# Changing an antibody against UPF0235 protein GXY50_01220

The starting design is an antibody Fv whose heavy chain (HC) and light chain (LC) sit on a largely helical face of UPF0235 protein GXY50_01220, from a Syntrophomonadaceae bacterium. All structures and binding outcomes here come from computer prediction, and none has been measured.

Target sequence: MAVSVWQDGICLEIKVQPRSSRNKLVGNQQGIWKVKLTAPPVDGEANQALVSFLADIFGVSKQSVKILRGDTSKLKLVGIHGVSPGQAAEVLENLSGKK

Starting design: VH: QVQLQQSGADLVRPGASVKLSCTASGFTLGDVRLHWVKQRPEQGLEWIGRIEAADGETKYAPKFQDKATLTADTSSNTAYLQLSSLTSEDTAVYYCGRWGINSSWGQGTTLTVSS VL: DIVMTQSQKLMSTSVGDRVSITCKASQIVDNFLAWYQQKPGQSPKPLIYLASLRHTGVPDRFTGSGSGTDFTLTINNVQSDDLADYFCLQRIQFPATFGAGTKLELK

Predicted structure:
């Protein structure tokens, strides 16, 4: 499952690729979303960039986006308040280029 | 149900400052990024900036960096746009809005700067 | 700054027609492109976000397409209520920027 229910929102498994040329949702492999970030892999910077990028994607505040596991790992579990699983799936498919 | 209610039209003199308000109902302002936009008939729509109401973090378009100040009061669910050193170029309709999945715009505030 | 160009300022159409309004970005904006409808004296009404996703309540005769730099808003079976200004917005980078708009009117 690419998008799971979590509290009043969703959670996602995300693999982060830092030091990229731009922030981009690249795709999904086996339920894990791949996200490129320009930020370096330094503690906190990649996490802040990921939170901000996901907030922009879903149109929510940064406080609605929480890293639930993987603070120091490239593979992260991220929760997002205020977005339904159906809305999230539609948005993520759109951004990954499957159209 | 979801609504952004903006303050009423204002007429001010050059050189003054004004503070325009935008109050959210049906959602919590601290859960969104709120944008401000200027509209003039011949210049179209210009993005002023946005604010994270929960922590007050702002981004401004360079053109508005020294003109506009964005603030928010989460206890009253209200955001503010302050415009300083007003000139005739500041005569416009000003909108607040949330964008993305849940998109809505306030009704606009007409500001007239006149001697 | 990313320039958003709507090359047609005015388009004339008839009720029942199909109309396509274009928007071109000076740089890649991926799918971070929105479409708005605005009638005189009113605030912009959201139609499309992320290039192709309709907002709730928007009739399915409104379709967004395109990605990267070239985007199209298509209105099928134009109704008299669709006569308005239409403009695009990119929000991939700050400052967010708008197209100048395309006015849709009846022949």
């Amino acid at each position: 499952m690419a998008v799971s229910v979590w509290q009043d929102g969703i959670c996602l498994e995300i693999k982060v690729q830092p030091r990229s040329s731009r922030n981009k949702l690249v795709g999904n492999q086996q339920g894990i979303w791949k996200v490129k970030l320009t930020a370096p892999p330094v503690d906190g910077e990649a996490n802040q960039a990921l939170v901000s990028f996901l907030a922009d994607i879903f149109g929510v505040s940064k406080q609605s986006v929480k890293i639930l596991r993987g603070d120091t790992s490239k593979l992260k579990l991220v929760g997002i308040h205020g977005v339904s699983p159906g809305q999230a799936a539609e948005v993520l498919e759109n951004l990954s280029g499957k159209k | 149900q979801v609504q952004l209610q903006q303050s009423g039209a204002d007429l001010v003199r050059p050189g003054a400052s004004v503070k325009l308000s935008c109050t959210a109902s049906g959602f919590t302002l601290g859960d969104v990024r709120l944008h401000w936009v200027k509209q003039r008939p011949e210049q179209g729509l210009e993005w002023i900036g946005r604010i994270e109401a929960a922590d007050g973090e702002t981004k401004y378009a360079p053109k508005f960096q020294d003109k506009a100040t964005l603030t928010a009061d989460t206890s009253s669910n209200t955001a503010y746009l302050q415009l300083s050193s007003l000139t005739s170029e500041d005569t416009a309709v000003y909108y607040c809005g949330r964008w993305g999945i849940n998109s809505s715009w306030g009704q606009g505030t007409t500001l007239t700067v006149s001697s | 700054d990313i320039v958003m160009t709507q090359s047609q300022k005015l388009m004339s159409t008839s009720v029942g027609d199909r109309v396509s309004i274009t928007c071109k970005a000076s740089q890649i904006v991926d799918n971070f492109l929105a479409w708005y409808q605005q009638k005189p004296g009113q605030s912009p009404k959201p139609l499309i976000y992320l290039a192709s996703l309709r907002h709730t309540g928007v009739p399915d005769r409104f379709t967004g397409s395109g990605s990267g730099t070239d985007f199209t808003l298509t209105i099928n079976n134009v109704q008299s209520d669709d006569l308005a200004d239409y403009f695009c917005l990119q929000r991939i980078q700050f400052p967010a920027t708008f197209g100048a708009g395309t006015k849709l009117e009846l022949k």

Numbering runs sequentially along each chain, and residues without an HC or LC label are the target's. The first two HC loops meet Asp56 and the stretch from Ser61 to Gln63, with HC Glu52, Asp55 and Glu57 gathered around Lys62. HC Ile101, in the third loop, rests on Phe58, Gln87 and Val91. The LC loops cover Ile57 and the helix from Glu90 to Leu95, while LC Asp30 pairs with Arg22 and Lys24. This is our initial working design, the one each candidate is built on and compared with until a better one replaces it.

1. HC V32M + LC N31T changes a valine that grazes Ser61 and an asparagine that hydrogen-bonds to the side chain and backbone of Asn94. The candidate is a poorer predicted binder. LC Thr31 misses the backbone bond, and HC Met32 adds no contact while its neighbors lose hydrogen bonds, perhaps because its length disturbs the loop.

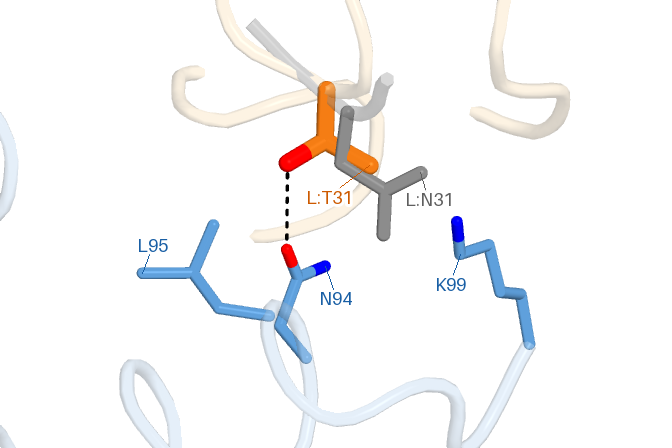
LC N31T near target Asn94 and Leu95, with the old side chain in gray, the new one in orange and target residues in blue. In every panel, a dashed line is a polar contact in that particular model; some don't hold up in repeat predictions, and the text doesn't count them.

2. In HC V32N + LC L53K + LC R91H, the same valine changes along with a leucine lying against Glu90, Val91 and Asn94 and an arginine bonded to the Asp56 backbone. The combination is predicted to be very damaging. No reliable binding arrangement emerges, so there are no contacts to explain it.

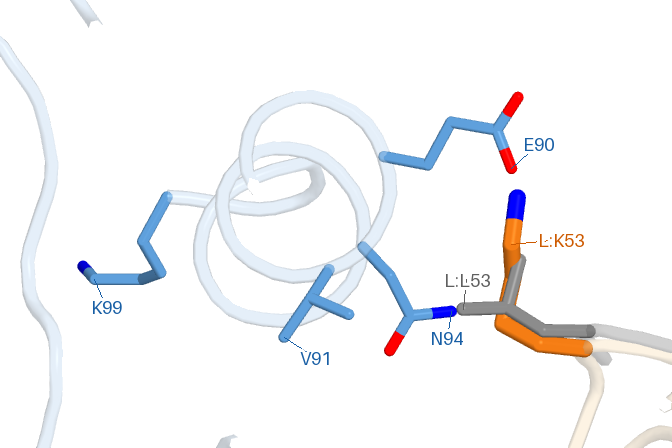
LC L53K with target Glu90, Val91 and Asn94.

3. HC D31G + LC N31R replaces an aspartate that hydrogen-bonds to Ser61 and Gln63, plus the asparagine at Asn94. The pair is predicted to be tolerated, with no clear gain, and is not kept. HC Gly31 bonds through its backbone to Ser61 and Ser64, while LC Arg31 bonds to Asn94 and lies along Leu95. These contacts may offset the lost bonds to Gln63.

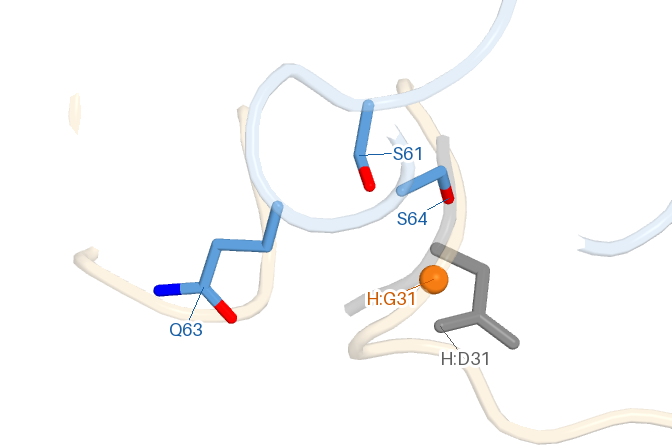
HC D31G with target Ser61, Gln63 and Ser64.

4. HC I101W + LC L50R + LC R91H alters the isoleucine on Phe58, Gln87 and Val91, a leucine on Val91, and the arginine at Asp56. The result is a much poorer predicted binder, with no dependable placement on the target. Extra bulk and charge may not suit the nonpolar patch around Val91, though LC R91H is also shared with candidate 2.

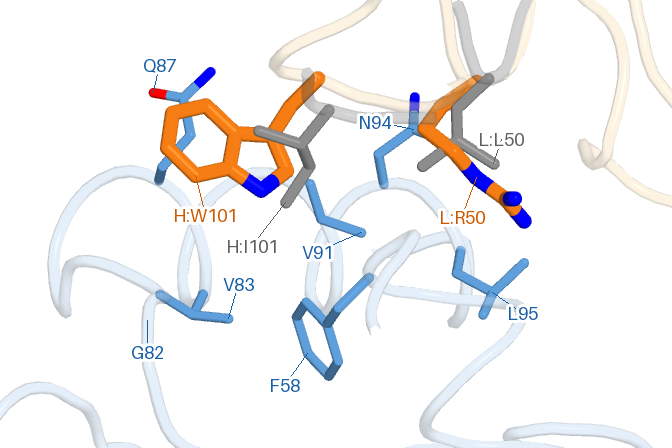
HC I101W and LC L50R around target Phe58, Gln87, Val91 and Asn94.

5. HC G100M + HC N102F + LC N31Q changes residues that just reach Gly59 and Gln87, respectively, and the asparagine at Asn94. This is predicted to be advantageous, and it becomes the working design. HC Met100 settles against Ile57 and Gly59, HC Phe102 brushes the surface around Phe58 and Val83, and LC Gln31 retains the bond to the Asn94 backbone. Nearby, LC Arg91 switches to a salt bridge with Asp56, and LC Leu50 reaches Leu95. Covering more nonpolar surface is a plausible reason, though no change is tested alone.

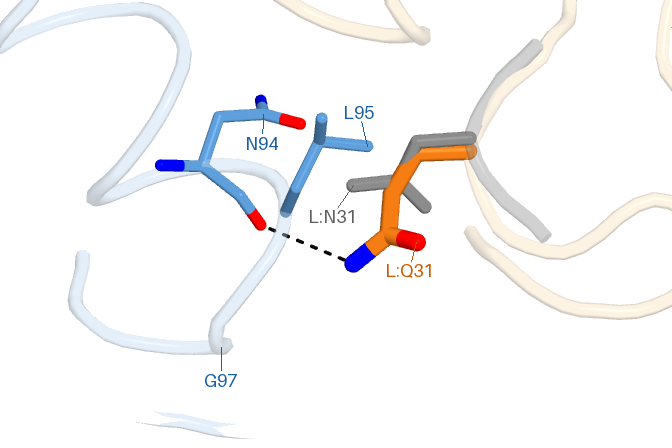
LC N31Q with target Asn94 and Leu95.

6. HC D31G + HC F102N removes the aspartate bonded to Ser61 and Gln63 and the ring lightly touching the Phe58 region. The changes are predicted to be damaging. HC Gly31 still holds Ser61, but HC Asn102 only skims Gly82 and Gln87. Since HC D31G was tolerated in candidate 3, albeit in different company, the missing ring is the likelier cause.

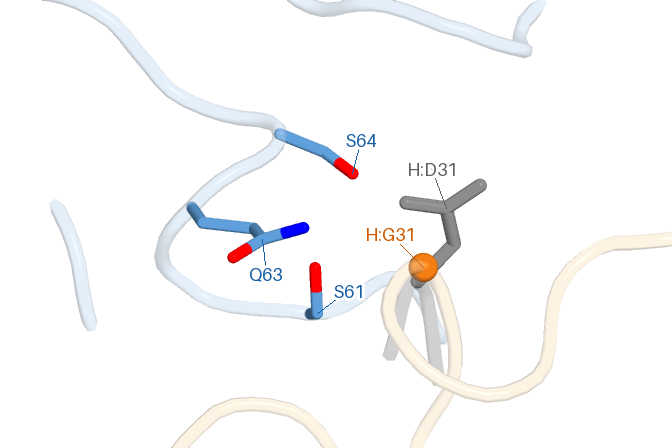
HC D31G beside target Ser61 and Gln63.

7. HC M100G + HC I101V + LC Q31D changes the methionine on Ile57 and Gly59, the isoleucine spanning Phe58 to Val91, and the glutamine at Asn94. This is a far poorer predicted binder. HC Gly100 makes only faint contact, HC Val101 falls short of Val91, and LC Asp31 touches Leu95 without bonding to Asn94. Thinner packing probably contributes.

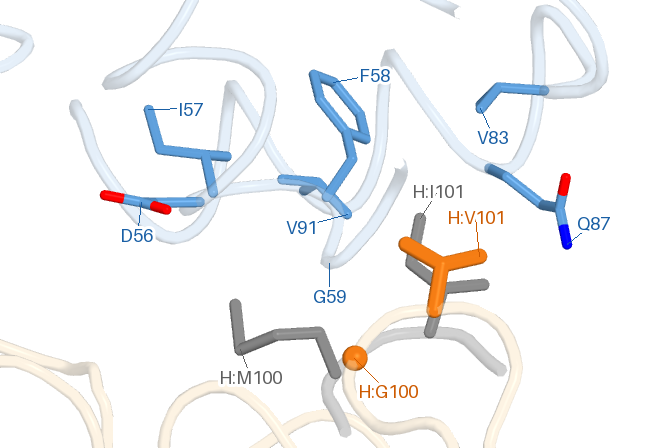
HC I101V and HC M100G with target Ile57, Phe58, Gly59 and Val91.

8. With HC G30L + HC D31G + HC M100G, the residues replaced are a glycine and an aspartate bonded to Ser61 and Gln63, and the methionine on Ile57. The candidate is a poorer predicted binder. HC Leu30 makes none of the glycine's backbone bonds, the methionine's packing is gone, and the salt bridges from HC Asp55 and LC Arg91 lapse. Any of these losses could matter.

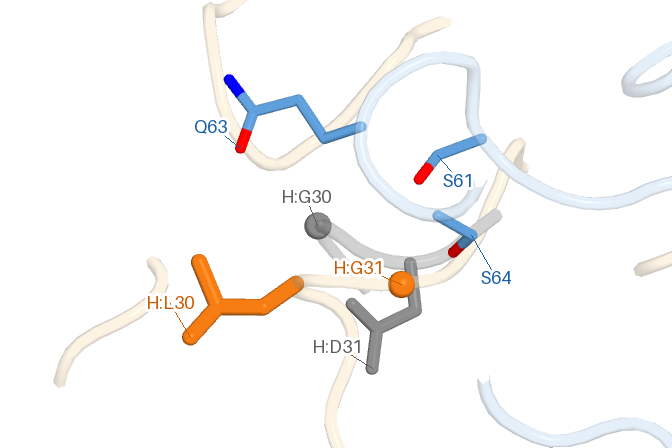
HC D31G and HC G30L near target Ser61 and Gln63.

9. HC M100L + LC L53Y swaps the methionine on Ile57 and Gly59 and the leucine against Glu90, Val91 and Asn94. The effect is predicted to be severely damaging, and the complex cannot be placed with confidence. A branched chain or a large ring may fit badly where the originals sat, but no contacts are available to check this.

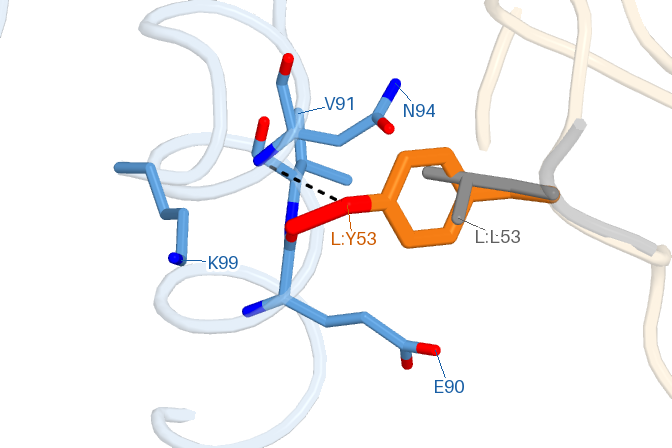
LC L53Y with target Glu90, Val91 and Asn94.

10. HC R33L + HC D55N + LC L50I changes an arginine that engages Ser52 and Asp56, an aspartate paired with Lys62, and the leucine on Val91 and Leu95. The outcome is a much poorer predicted binder. HC Leu33 rests on Gly59, HC Asn55 has no stable partner, and LC Ile50 still packs but drops a backbone bond to Asn94. Losing charge pairs is a likely cost, even with HC Arg50 stepping in at Asp56.

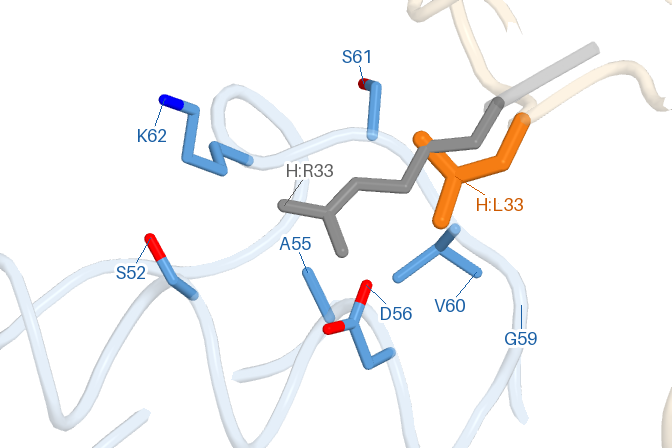
HC R33L with target Ser52, Asp56, Gly59 and Lys62.

11. HC M100H + LC D30Q exchanges the methionine on Ile57 and Gly59 and an aspartate paired with Arg22. Together they are predicted to be damaging. HC His100 packs well and bonds to the backbone of Asp56 and Ile57, while LC Gln30 finds the Asn23 backbone. However, the Arg22 salt bridge is gone, as is the one from HC Asp55 to Lys62, and the new hydrogen bonds may not make up for them.

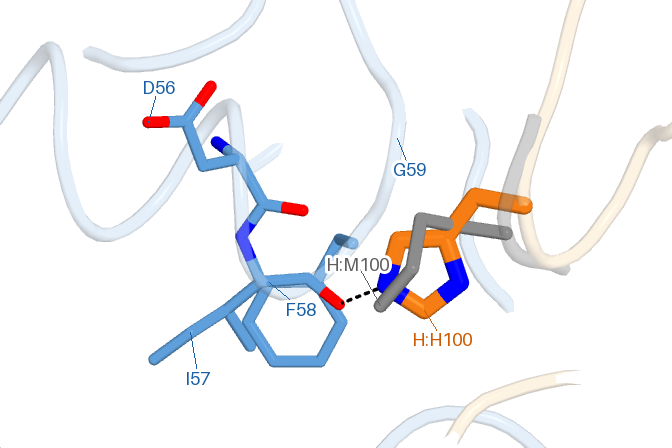
HC M100H with target Asp56, Ile57, Phe58 and Gly59.

12. HC D31Q + LC S52H replaces the aspartate at Ser61 and Gln63 and a serine bonded to Asn94 and Lys99. It gives a poorer predicted binder. The new residues hold on to Ser61 and Asn94 but release Gln63 and Lys99, so shorter side chains may suit these sites better.

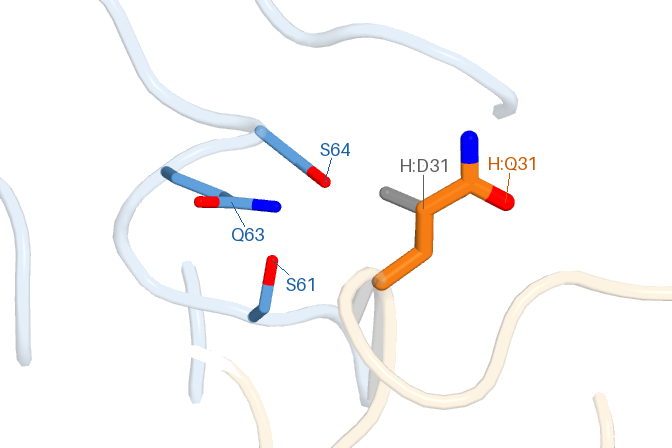
HC D31Q with target Ser61, Gln63 and Ser64.

13. HC R33T + LC Q31T shortens the arginine at Ser52 and Asp56 and the glutamine at the Asn94 backbone. This is predicted to be damaging. LC Thr31 still bonds to Asn94, but HC Thr33 merely grazes Val60. Alongside candidate 10, this suggests that HC position 33 benefits from a long, positive side chain.

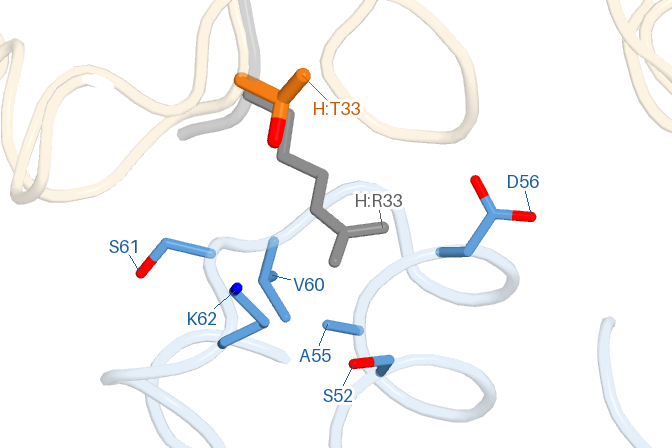
HC R33T with target Ser52, Asp56 and Val60.

14. HC E52S + HC F102S changes a glutamate that lies against Ser61 and bonds to the Lys62 backbone, plus the ring near Phe58 and Val83. The candidate is a far poorer predicted binder. HC Ser52 hardly reaches the target, HC Ser102 has no lasting contact, and HC Asp55 lets go of Lys62. Serine seems too small to do the work of the larger residues.

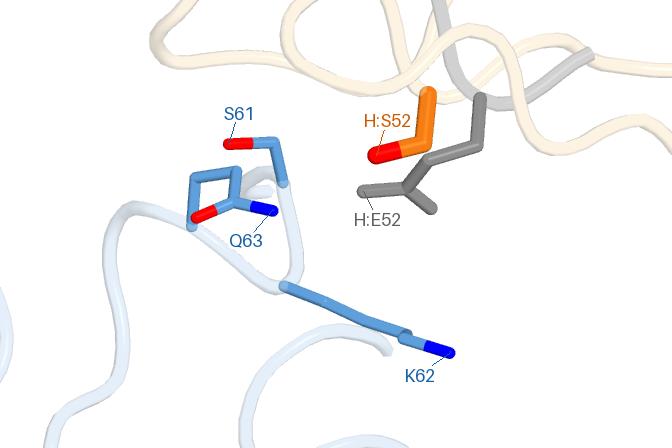
HC E52S with target Ser61, Lys62 and Gln63.

15. HC V32I + LC Y49K + LC R91S alters the valine near Ser61, a framework tyrosine skimming Glu90 and Val91, and the arginine paired with Asp56. The set is predicted to be strongly damaging. Neither new LC residue keeps a stable contact, and HC Ile32 adds none. The lost salt bridge is one suspect, though the neighboring HC loop also sheds hydrogen bonds.

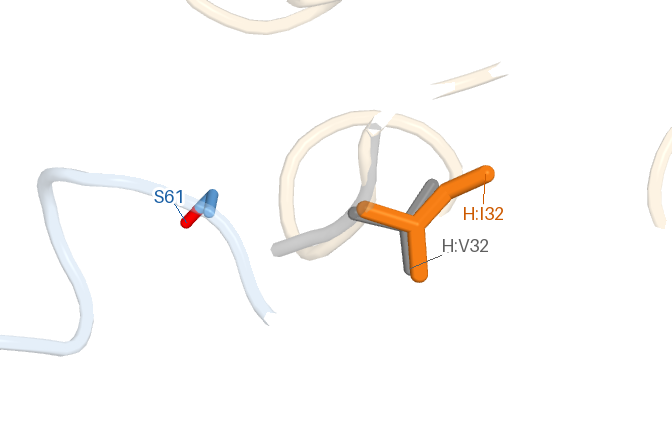
HC V32I beside target Ser61.

16. HC G30L + LC F32Y changes the glycine whose backbone bonds to Ser61 and Gln63 and a phenylalanine resting on Ile57 and Leu95. The pair makes a better predicted binder and becomes the working design. Both new residues keep the old contacts, unlike HC Leu30 in candidate 8. HC Glu52 gains a salt bridge to Lys62, which may help, although HC Arg33 now lies near that same positive charge and HC Asp31 loses its bond to Gln63. The contacts do not show which change is responsible.

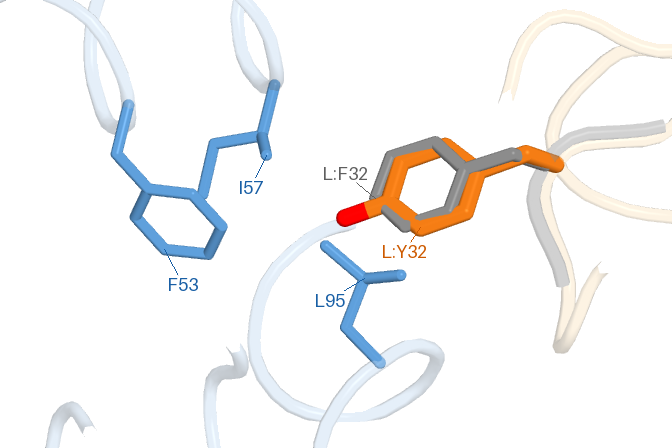
LC F32Y with target Phe53, Ile57 and Leu95.

17. HC D31N + HC V32L replaces the aspartate joined backbone to backbone with Ser61 and the valine beside it. These changes are predicted to be very damaging. Both new residues only brush the target, HC Leu30 loses its bond to Ser61, and HC Arg33 loses its bond to Ser52. Even conservative swaps can apparently shift this loop.

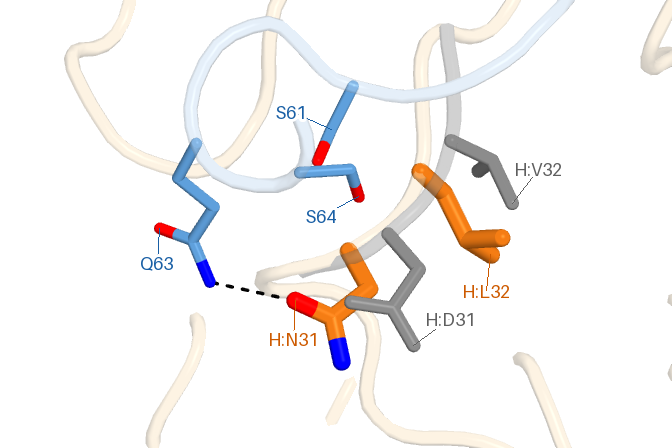
HC D31N and HC V32L near target Ser61 and Gln63.

The best design overall is candidate 16, which carries HC G30L + HC G100M + HC N102F + LC N31Q + LC F32Y. It is a far better predicted binder than the start, and its interface is modelled with confidence.

Final design: VH: QVQLQQSGADLVRPGASVKLSCTASGFTLLDVRLHWVKQRPEQGLEWIGRIEAADGETKYAPKFQDKATLTADTSSNTAYLQLSSLTSEDTAVYYCGRWMIFSSWGQGTTLTVSS VL: DIVMTQSQKLMSTSVGDRVSITCKASQIVDQYLAWYQQKPGQSPKPLIYLASLRHTGVPDRFTGSGSGTDFTLTINNVQSDDLADYFCLQRIQFPATFGAGTKLELK

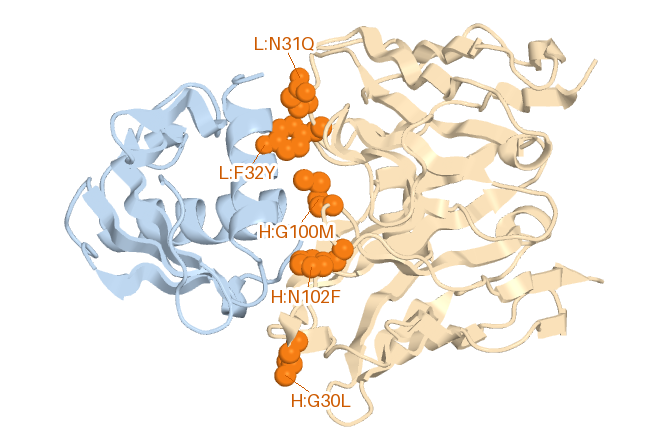
The whole final complex, with the target in pale blue, the binder in pale orange and side chains that differ from the start as orange spheres.

So what does this target want? Every candidate combined changes, so the lessons for single positions are inferences. The predictions favor nonpolar cover for Ile57, Phe58, Val83, Val91 and Leu95, supplied by HC Met100, Ile101 and Phe102, an aromatic ring at LC 32, and leucines at LC 50 and 53. Around that cover they favor matched charges: HC Arg33 and LC Arg91 for Asp56, HC Glu52, Asp55 and Glu57 for Lys62, and LC Asp30 for Arg22. They also favor backbone bonds from HC 30 and 31 to the Ser61 region, and polar residues at LC 31 and 52 beside Asn94.

The predictions argue against removing those charges, shrinking the side chains at HC 100 to 102, or putting large rings or positive charges against Val91. HC Val32 is also best left alone: it makes little contact, yet every candidate that replaces it is a poorer predicted binder.